Researcher: The target is a phage head morphogenesis domain-containing protein from the Pseudomonas syringae group, possibly just one domain of it. The binder is a nanobody of 119 residues. Both are numbered sequentially along the chains given here, so the nanobody numbers follow no antibody scheme.
Target sequence: MKRELDLKTQVSDEELNAMRMRNLEADIAEYSRLGFEVLYMHLSGLSSVSRRSHVERSGELFTGQEMIDWWSREENSVACRCSFAAVMVDQDGKPRSELLVTRVRQARDKWLAG
Starting design: QVQLQESGGGLVQAGGSLRLSCAASGSISGIRSTGWYRQAPGKLRELVAAIMSSGFTKYADSVKGRFTISRDNAKNTVYLQMNSLKAEDTAVYYCNAFKSRGYDTDDYWGQGTQVTVSS

This is the structural model for those sequences.
């Protein structure tokens, strides 16, 4: 009874990652279908319990497949609360607006320094 | 399920303007994009403009600078402002919403509204 009730009130790392992956895959498909040139920025919450290796990714840009591959590995997805945002890029992969990327990287660098 | 109600089509002189509206109702949570497509007689349906839930917009090359897509989130309505209309813009315009929920994906379409541009 108590163990079953606890399971009903908890969302597992597997369930959280599945939802994140479905959202990522849906966005990848729709941006591609509509012809957007995008990369995906990794986003850490930058909390006191964030893993350093995940924080180091924050503000960096990846292809959709790179993001899928990374979260497909259990060592990366377990206890991970990171998210992502699409960033429009030119054909060389450079962000069309650097404001958000710069702000995210600045926040990351402050966390790492301190 | 999503219902899309289009309005604003009609007959207009070349160089004129029209504003199309697409009001969405029903189970609208999970809509990833809303857009306008058009189909002229004997041609394939083509994208005119789309707006992502993120706010990013995309336009067909043939309409850039003349058409503007926008969204009113309070009314769940997407607009297509069509300026400097040309004869080649004559078509049936369809509203589309792409919805993704879990592993299920669906496209929803309006019934279409006729836009006719006379010279």
How does the starting design sit on the target?

Modeller: Everything said here about structure or binding comes from computational prediction, not from measurement. In the model, the nanobody covers a helical stretch of the target from M19 to L34, the loop residues G35 and F36, and the strand residues A86 to M88. In CDR1, the binder's R32 forms a salt bridge with target D27 and a hydrogen bond with N23, while S33 hydrogen-bonds to E30. In CDR2, M52 and F56 lie against a greasy patch that includes Y31 and F36, with F56 also reaching A86 and M88. A50 and framework L47 meet L34, S54 hydrogen-bonds to Y31, and K58 hydrogen-bonds to the backbone of G35. Framework Y37 hydrogen-bonds to R33. In CDR3, F98 rests against E30 and Y103 against R22. This design is the first parent.

Researcher: Start in CDR1, with the substitution S33->G. What happens to the parent?

Modeller: It is predicted to be strongly damaging, so the parent stays as it is. S33 hydrogen-bonds to target E30 and also rests against it. With G33, the model no longer settles on a reliable placement. Glycine has no side chain to make either contact, which probably matters, though this substitution alone cannot say which of the two counts.

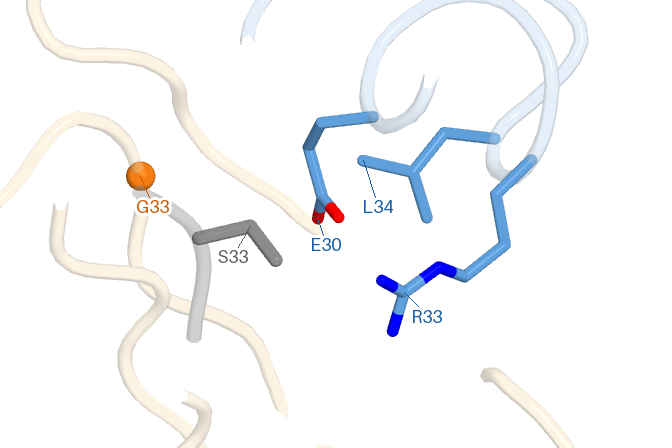
Close-up of S33->G, with the old side chain in gray, the new one in orange and target residues E30, R33 and L34 in blue. Only one of the repeated predictions is pictured each time, with dashes for its possible hydrogen bonds; only those that persist from model to model count as bonds in the text.

Researcher: Now CDR3. What does Y103->R do?

Modeller: Predicted binding is reduced, and the parent is kept. Y103 lies against target R22, and with R103 the placement becomes uncertain. A plausible reason is charge: arginine brings a positive group towards a target residue that is itself positive, where tyrosine is neutral.

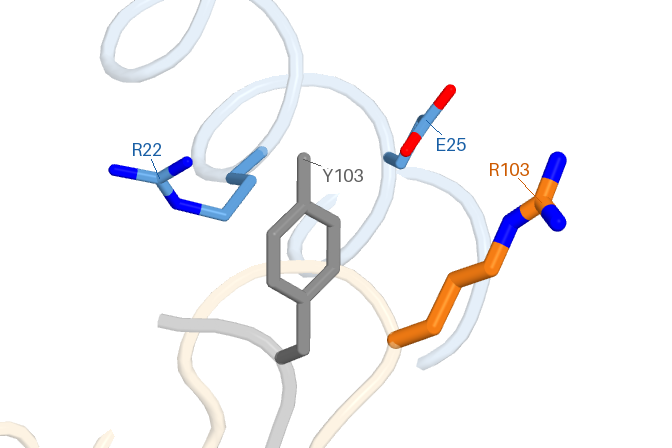
Close-up of Y103->R, the variant laid onto the parent's pose, with target residues R22 and E25.

Researcher: Staying in CDR3, what about F98->V?

Modeller: This one scores far above the parent and becomes the new parent. V98 still rests against target E30, as F98 does. Around it, the binder's R32 and S100 pick up contacts with E30 and A26, while R101 comes near R22, a pairing of like charges that should not help. The smaller valine may leave its neighbours more room, but the contacts do not fully account for so large a predicted gain.

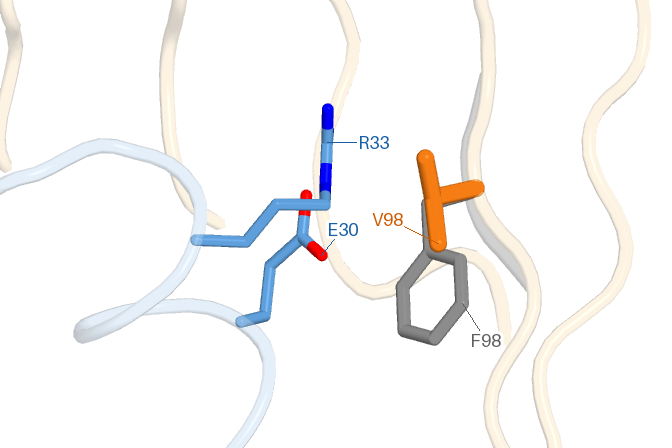
Close-up of F98->V, with target residues E30 and R33.

Researcher: With V98 in place, how does the design respond to Y103->F?

Modeller: Predicted binding is essentially unchanged, so the substitution is not carried forward. In this parent, Y103 lies against target E25 and A29. F103 keeps the contact with E25 and adds the target's I28 and I68. The two side chains differ only by a hydroxyl group, so that hydroxyl seems to contribute little here, and neither do the extra greasy contacts.

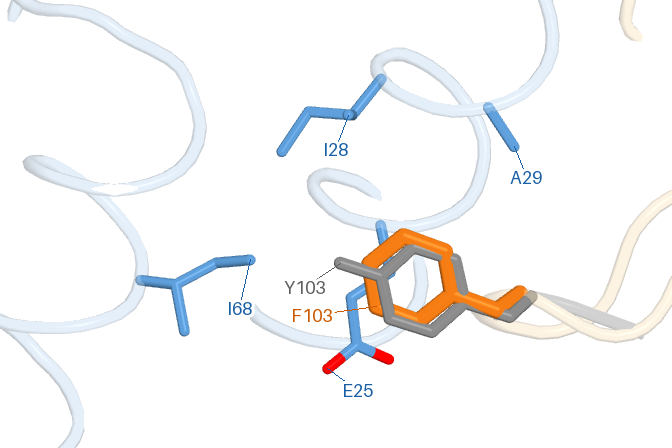
Close-up of Y103->F, with target residues E25, I28, A29 and I68.

Researcher: Next, three substitutions together: R32->F, S54->H and F56->L. How does that design fare?

Modeller: It is predicted to bind far more weakly, and the parent stands. R32 loses its salt bridge with target D27, and F32 offers only packing against D27, E30 and Y31. H54 keeps the hydrogen bond to Y31 that S54 makes. L56 holds on to F36 and M88 but gives up Y31 and A86, and M52 loses E30. New contacts appear, including a salt bridge from R101 to D27 and a hydrogen bond from N96 to R33, yet they do not compensate. Losing a positive charge beside D27 may be part of the cause, but the three changes cannot be separated.

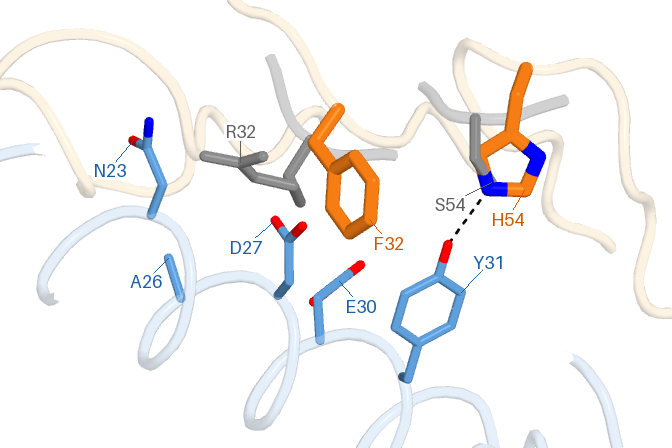
Close-up of R32->F and S54->H, with target residues N23, A26, D27, E30 and Y31.

Researcher: Back to position 33, this time with a large side chain: S33->Y?

Modeller: The substitution is predicted to be severely damaging, and the parent is retained. S33 sits against target E30 and hydrogen-bonds to it. Y33 has a hydroxyl too, but the model finds no dependable placement for the design. Size is the likely problem, since tyrosine is far bulkier than serine.

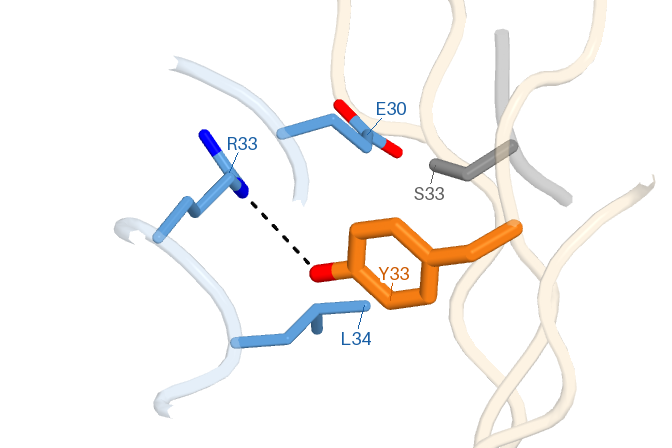
Close-up of S33->Y, with target residues E30, R33 and L34.

Researcher: Over in CDR2, what does F56->H do?

Modeller: It is predicted to be advantageous, and H56 joins the parent. F56 lies against target Y31, F36, A86 and M88. H56 keeps all four contacts and adds a hydrogen bond to Y31. Histidine is both aromatic and polar, so it can probably serve the greasy patch and the tyrosine together.

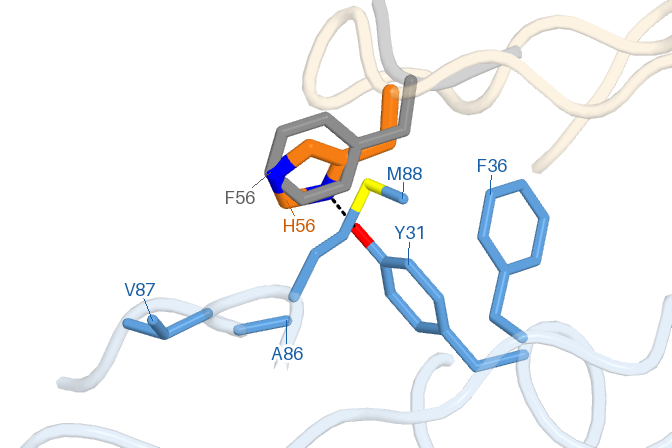
Close-up of F56->H, with target residues Y31, F36, A86, V87 and M88.

Researcher: Then a triple change on that parent: H56->I, V98->Q and Y103->F?

Modeller: That design scores far below the parent, which is kept. I56 loses the hydrogen bond to target Y31 and the contact with A86. Q98 gains hydrogen bonds to E30 and R33, and S33 and K58 also pick up hydrogen bonds, to R33 and to the backbone of L34. F103 again reaches I28 and I68. Y103->F alone makes no predicted difference in an earlier parent, so suspicion falls on I56 and Q98, without showing which is to blame. More hydrogen bonds clearly do not guarantee a better prediction.

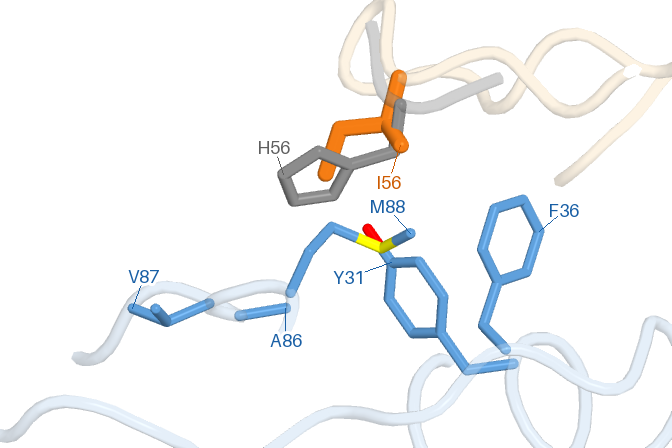
Close-up of H56->I, with target residues Y31, F36, A86, V87 and M88.

Researcher: What about T105->E, near the end of CDR3?

Modeller: It is predicted to be tolerated, with no real change, and the parent stays. Neither T105 nor E105 has a lasting contact with the target. Elsewhere in CDR3, S100 loses its contact with target A26, G102 its backbone-to-backbone hydrogen bond with A26, and Y103 its contact with E25. Since the prediction holds steady anyway, those three contacts probably carry little weight.

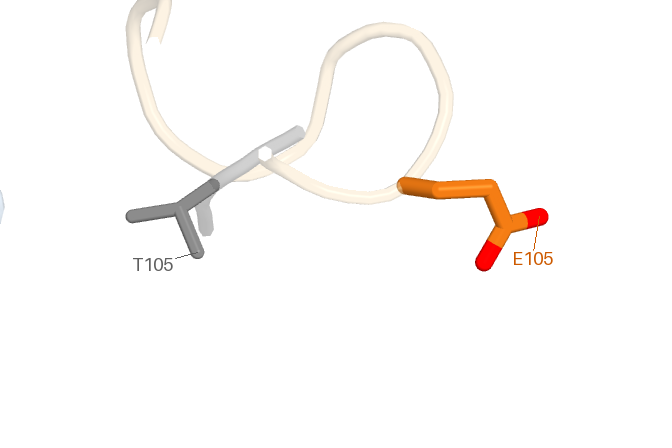
Close-up of T105->E, the old binder laid onto the new pose, with no target residue close enough to be drawn.

Researcher: And G102->D, a little earlier in the same loop?

Modeller: Predicted binding is about the same, so the parent keeps G102. The backbone-to-backbone hydrogen bond between G102 and target A26 disappears, and D102 makes only marginal contact with R22. Y103 shifts its contact from E25 to R22, and S100 lets go of A26. An acidic residue near a positive one sounds promising, but so slight a contact probably adds little.

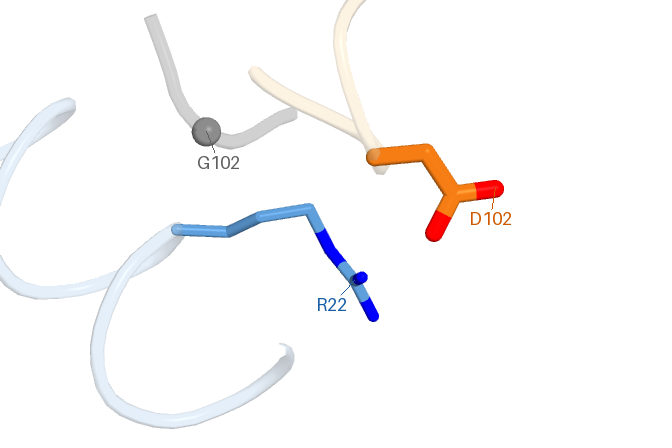
Close-up of G102->D, the old binder laid onto the new pose, with target residue R22.

Researcher: Another combination: S54->R, V98->L and S100->Y?

Modeller: The prediction is much worse, and none of the three is carried forward. R54 swaps the hydrogen bond to target Y31 for a salt bridge with D27 and a hydrogen bond to the backbone of F84. L98 still rests against E30, and Y100 against A26, as the residues they replace do. Y103 moves from E25 to R22, and G102 loses its hydrogen bond with A26. On paper this is a fair exchange, so the contacts do not explain the size of the drop, and no single substitution can be blamed.

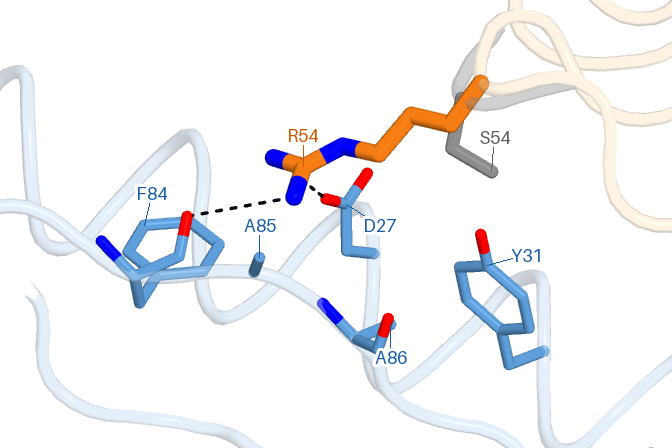
Close-up of S54->R, with target residues D27, Y31, F84, A85 and A86.

Researcher: Then R32->P on its own?

Modeller: It is predicted to bind more weakly, and R32 stays in the parent. R32 has a salt bridge with target D27, a hydrogen bond to N23, and contacts with A26, D27 and E30. P32 keeps only the contact with E30. S100, G102 and Y103 also lose their contacts, but the same losses accompany T105->E without a predicted penalty. The likelier cause is the missing positive, polar side chain next to D27 and N23.

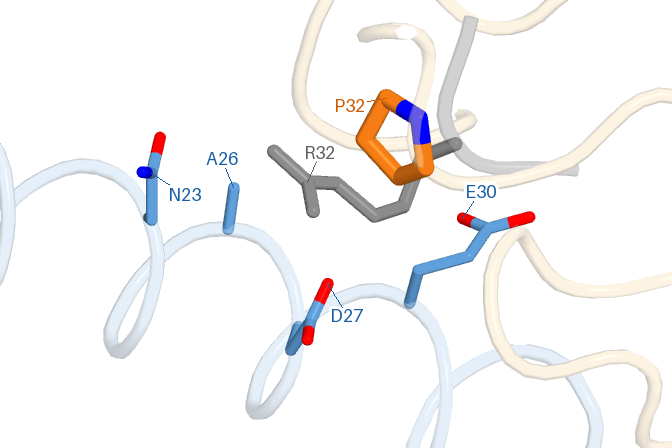
Close-up of R32->P, with target residues N23, A26, D27 and E30.

Researcher: Now A50->P, R101->L and Y103->R together?

Modeller: Predicted binding is improved, and all three enter the parent. P50 keeps the contact with target L34 and adds F36. L101 touches M19, R22 and N23, where R101 meets only R22. R103 has just a faint contact with E25. K58 loses its hydrogen bond to the backbone of G35, and S100 and G102 lose their contacts with A26. Trading a positive side chain for a greasy one beside the positive R22 may help, but the gain belongs to the trio. Y103->R on its own is predicted to be harmful in the starting design, so its share here is unclear.

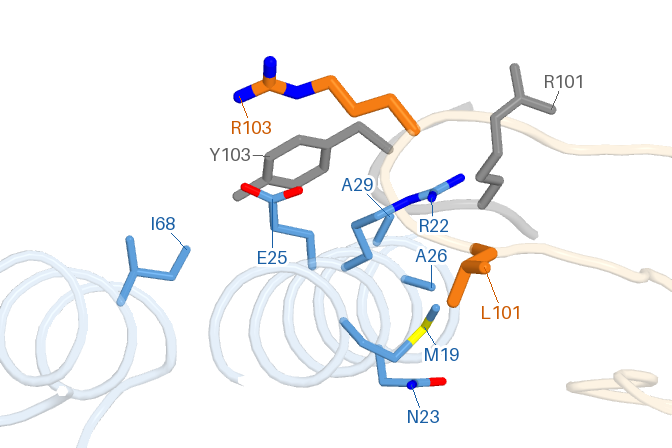
Close-up of R101->L and Y103->R, with target residues M19, R22, N23, E25, A26, A29 and I68.

Researcher: On this newest parent, what does K58->R do?

Modeller: It leaves the prediction about where it was, so K58 remains. K58 lies against target G35 and F36. R58 does the same and adds hydrogen bonds to the backbone of L34 and G35. Both side chains are long and positively charged, which probably makes the swap easy to accept, and the added hydrogen bonds bring no visible benefit.

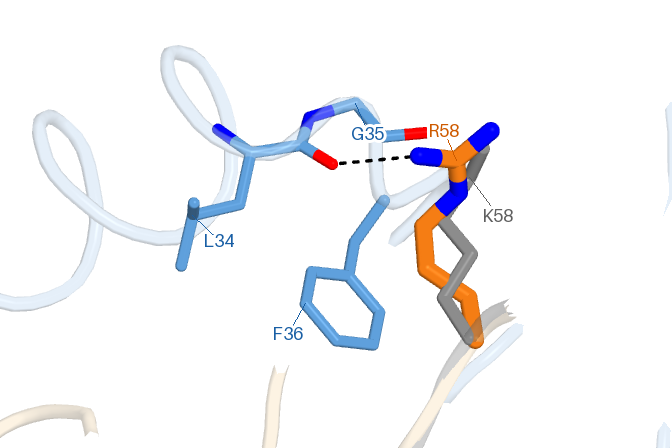
Close-up of K58->R, with target residues L34, G35 and F36.

Researcher: Next, S33->D, R103->H and D104->K in one design?

Modeller: This combination is predicted to be highly damaging, and the parent is unchanged. S33 loses its defined contacts with target E30, and the model cannot place the variant with any confidence. R103 has only a weak contact with E25 to begin with, and D104 has no steady one. An acidic D33 facing the acidic E30 is a reasonable suspect, because like charges repel, but the three substitutions are not tested apart.

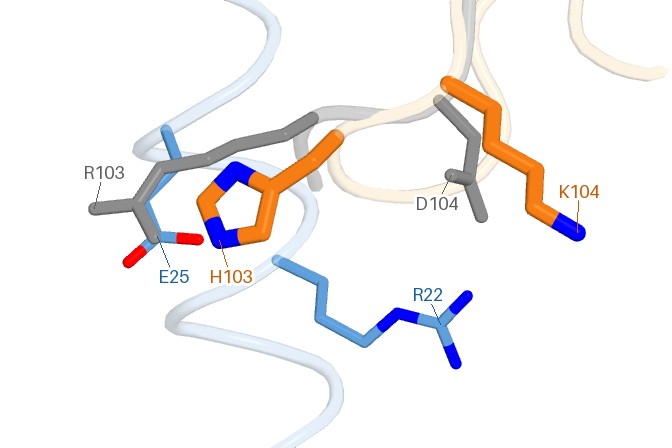
Close-up of R103->H and D104->K, the variant laid onto the parent's pose, with target residues R22 and E25.

Researcher: Back to CDR2, with M52->F?

Modeller: The design scores far below the parent, so M52 is kept. M52 lies against target E30, Y31 and F36. Phenylalanine is greasy too, yet with F52 the model has no trustworthy placement. Greasiness alone is evidently not enough. The bulkier, more rigid aromatic ring probably fits less well than methionine's flexible chain.

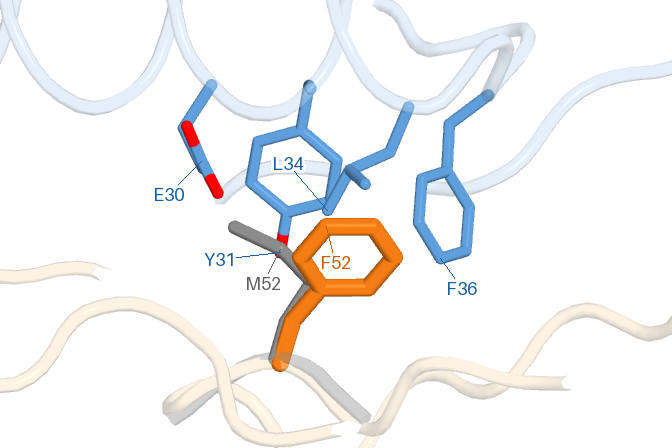
Close-up of M52->F, the variant laid onto the parent's pose, with target residues E30, Y31, L34 and F36.

Researcher: What about T57->L?

Modeller: No meaningful change is predicted, and the parent keeps T57. Threonine and leucine alike only graze target F36 and M88. Nearby, K58 gains hydrogen bonds to the backbone of L34 and G35, again without a predicted benefit. With so little contact at position 57, a greasier side chain probably has little to act on.

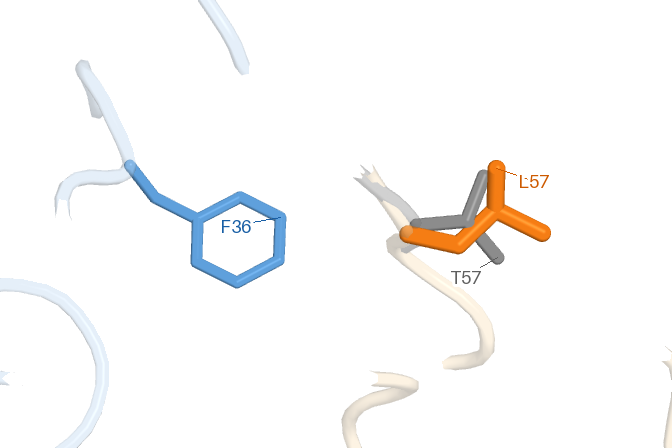
Close-up of T57->L, with target residue F36.

Researcher: And T57->V, at the same position?

Modeller: The outcome is equally flat, and T57 stays. V57 has the same light contact with target F36 and M88. Valine is close to threonine in size but lacks its hydroxyl, so neither that polar group nor extra bulk seems to matter much here.

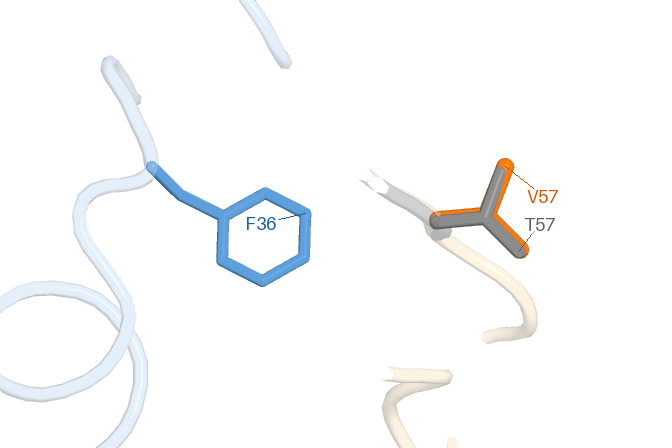
Close-up of T57->V, with target residue F36.

Researcher: Position 33 once more: S33->A?

Modeller: It is predicted to be tolerated, neither better nor worse, so S33 is retained. A33 still rests against target E30 but loses the hydrogen bond. That bond therefore looks dispensable in the model. Set beside the heavy predicted losses with glycine and tyrosine, this suggests that a small side chain matters more here than a polar one.

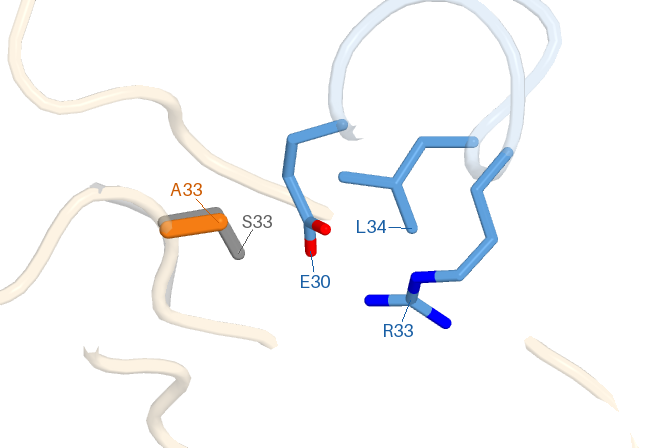
Close-up of S33->A, with target residues E30, R33 and L34.

Researcher: Which design stands as the best overall, then?

Modeller: It is the parent that carries F98->V, F56->H and the trio A50->P, R101->L and Y103->R. It is predicted to bind far more tightly than the starting design, and its modelled interface is a confident one. Whether it binds in reality is unknown.
Best design: QVQLQESGGGLVQAGGSLRLSCAASGSISGIRSTGWYRQAPGKLRELVAPIMSSGHTKYADSVKGRFTISRDNAKNTVYLQMNSLKAEDTAVYYCNAVKSLGRDTDDYWGQGTQVTVSS

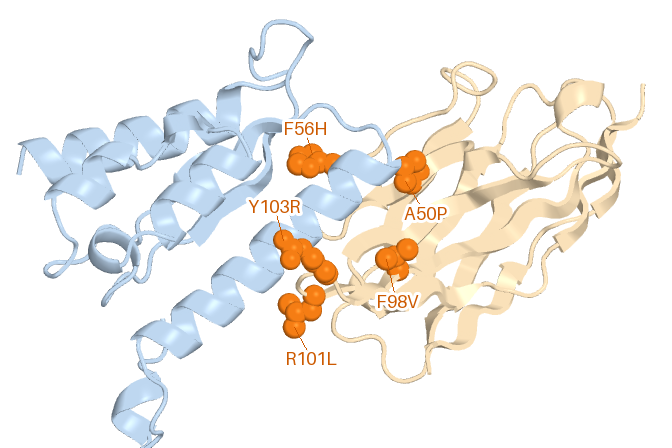
The whole final complex, with the target in pale blue, the binder in pale orange and the side chains that differ from the start as orange spheres.

Researcher: What does this target want from a binder?

Modeller: The predictions favor a binder that matches two neighbouring surfaces: a charged helix face around D27 and E30, and a greasy patch formed by Y31, L34, F36, A86 and M88.

On the helix face, position 32 favors arginine, which pairs with D27 and N23. Proline there is predicted to weaken binding, and phenylalanine appears only in a losing combination. Position 33 favors a small side chain, serine or alanine. Glycine and tyrosine are predicted to be very costly, and aspartate, which would face E30, is a risk seen only alongside other changes. At position 98, valine is strongly preferred to phenylalanine, while leucine and glutamine occur only in losing combinations, so their own effects stay open.

On the greasy patch, position 52 favors methionine over phenylalanine. Position 56 favors histidine, which is aromatic yet able to hydrogen-bond with Y31; leucine and isoleucine both appear in losing combinations. Serine at 54 is the safe choice, though its replacements are never tested alone. L47 and Y37 also contact the target, but no substitution probes them.

P50, L101 and R103 are favored as a set, and their separate merits are unresolved. Positions 57, 58, 102 and 105 tolerate the single changes tried, so they offer freedom more than gain.

What to avoid, on these predictions, is bulk at position 33, loss of the positive charge at 32, and the assumption that each added hydrogen bond or salt bridge improves binding. Several designs gain such contacts and are still predicted to be no better, or much worse.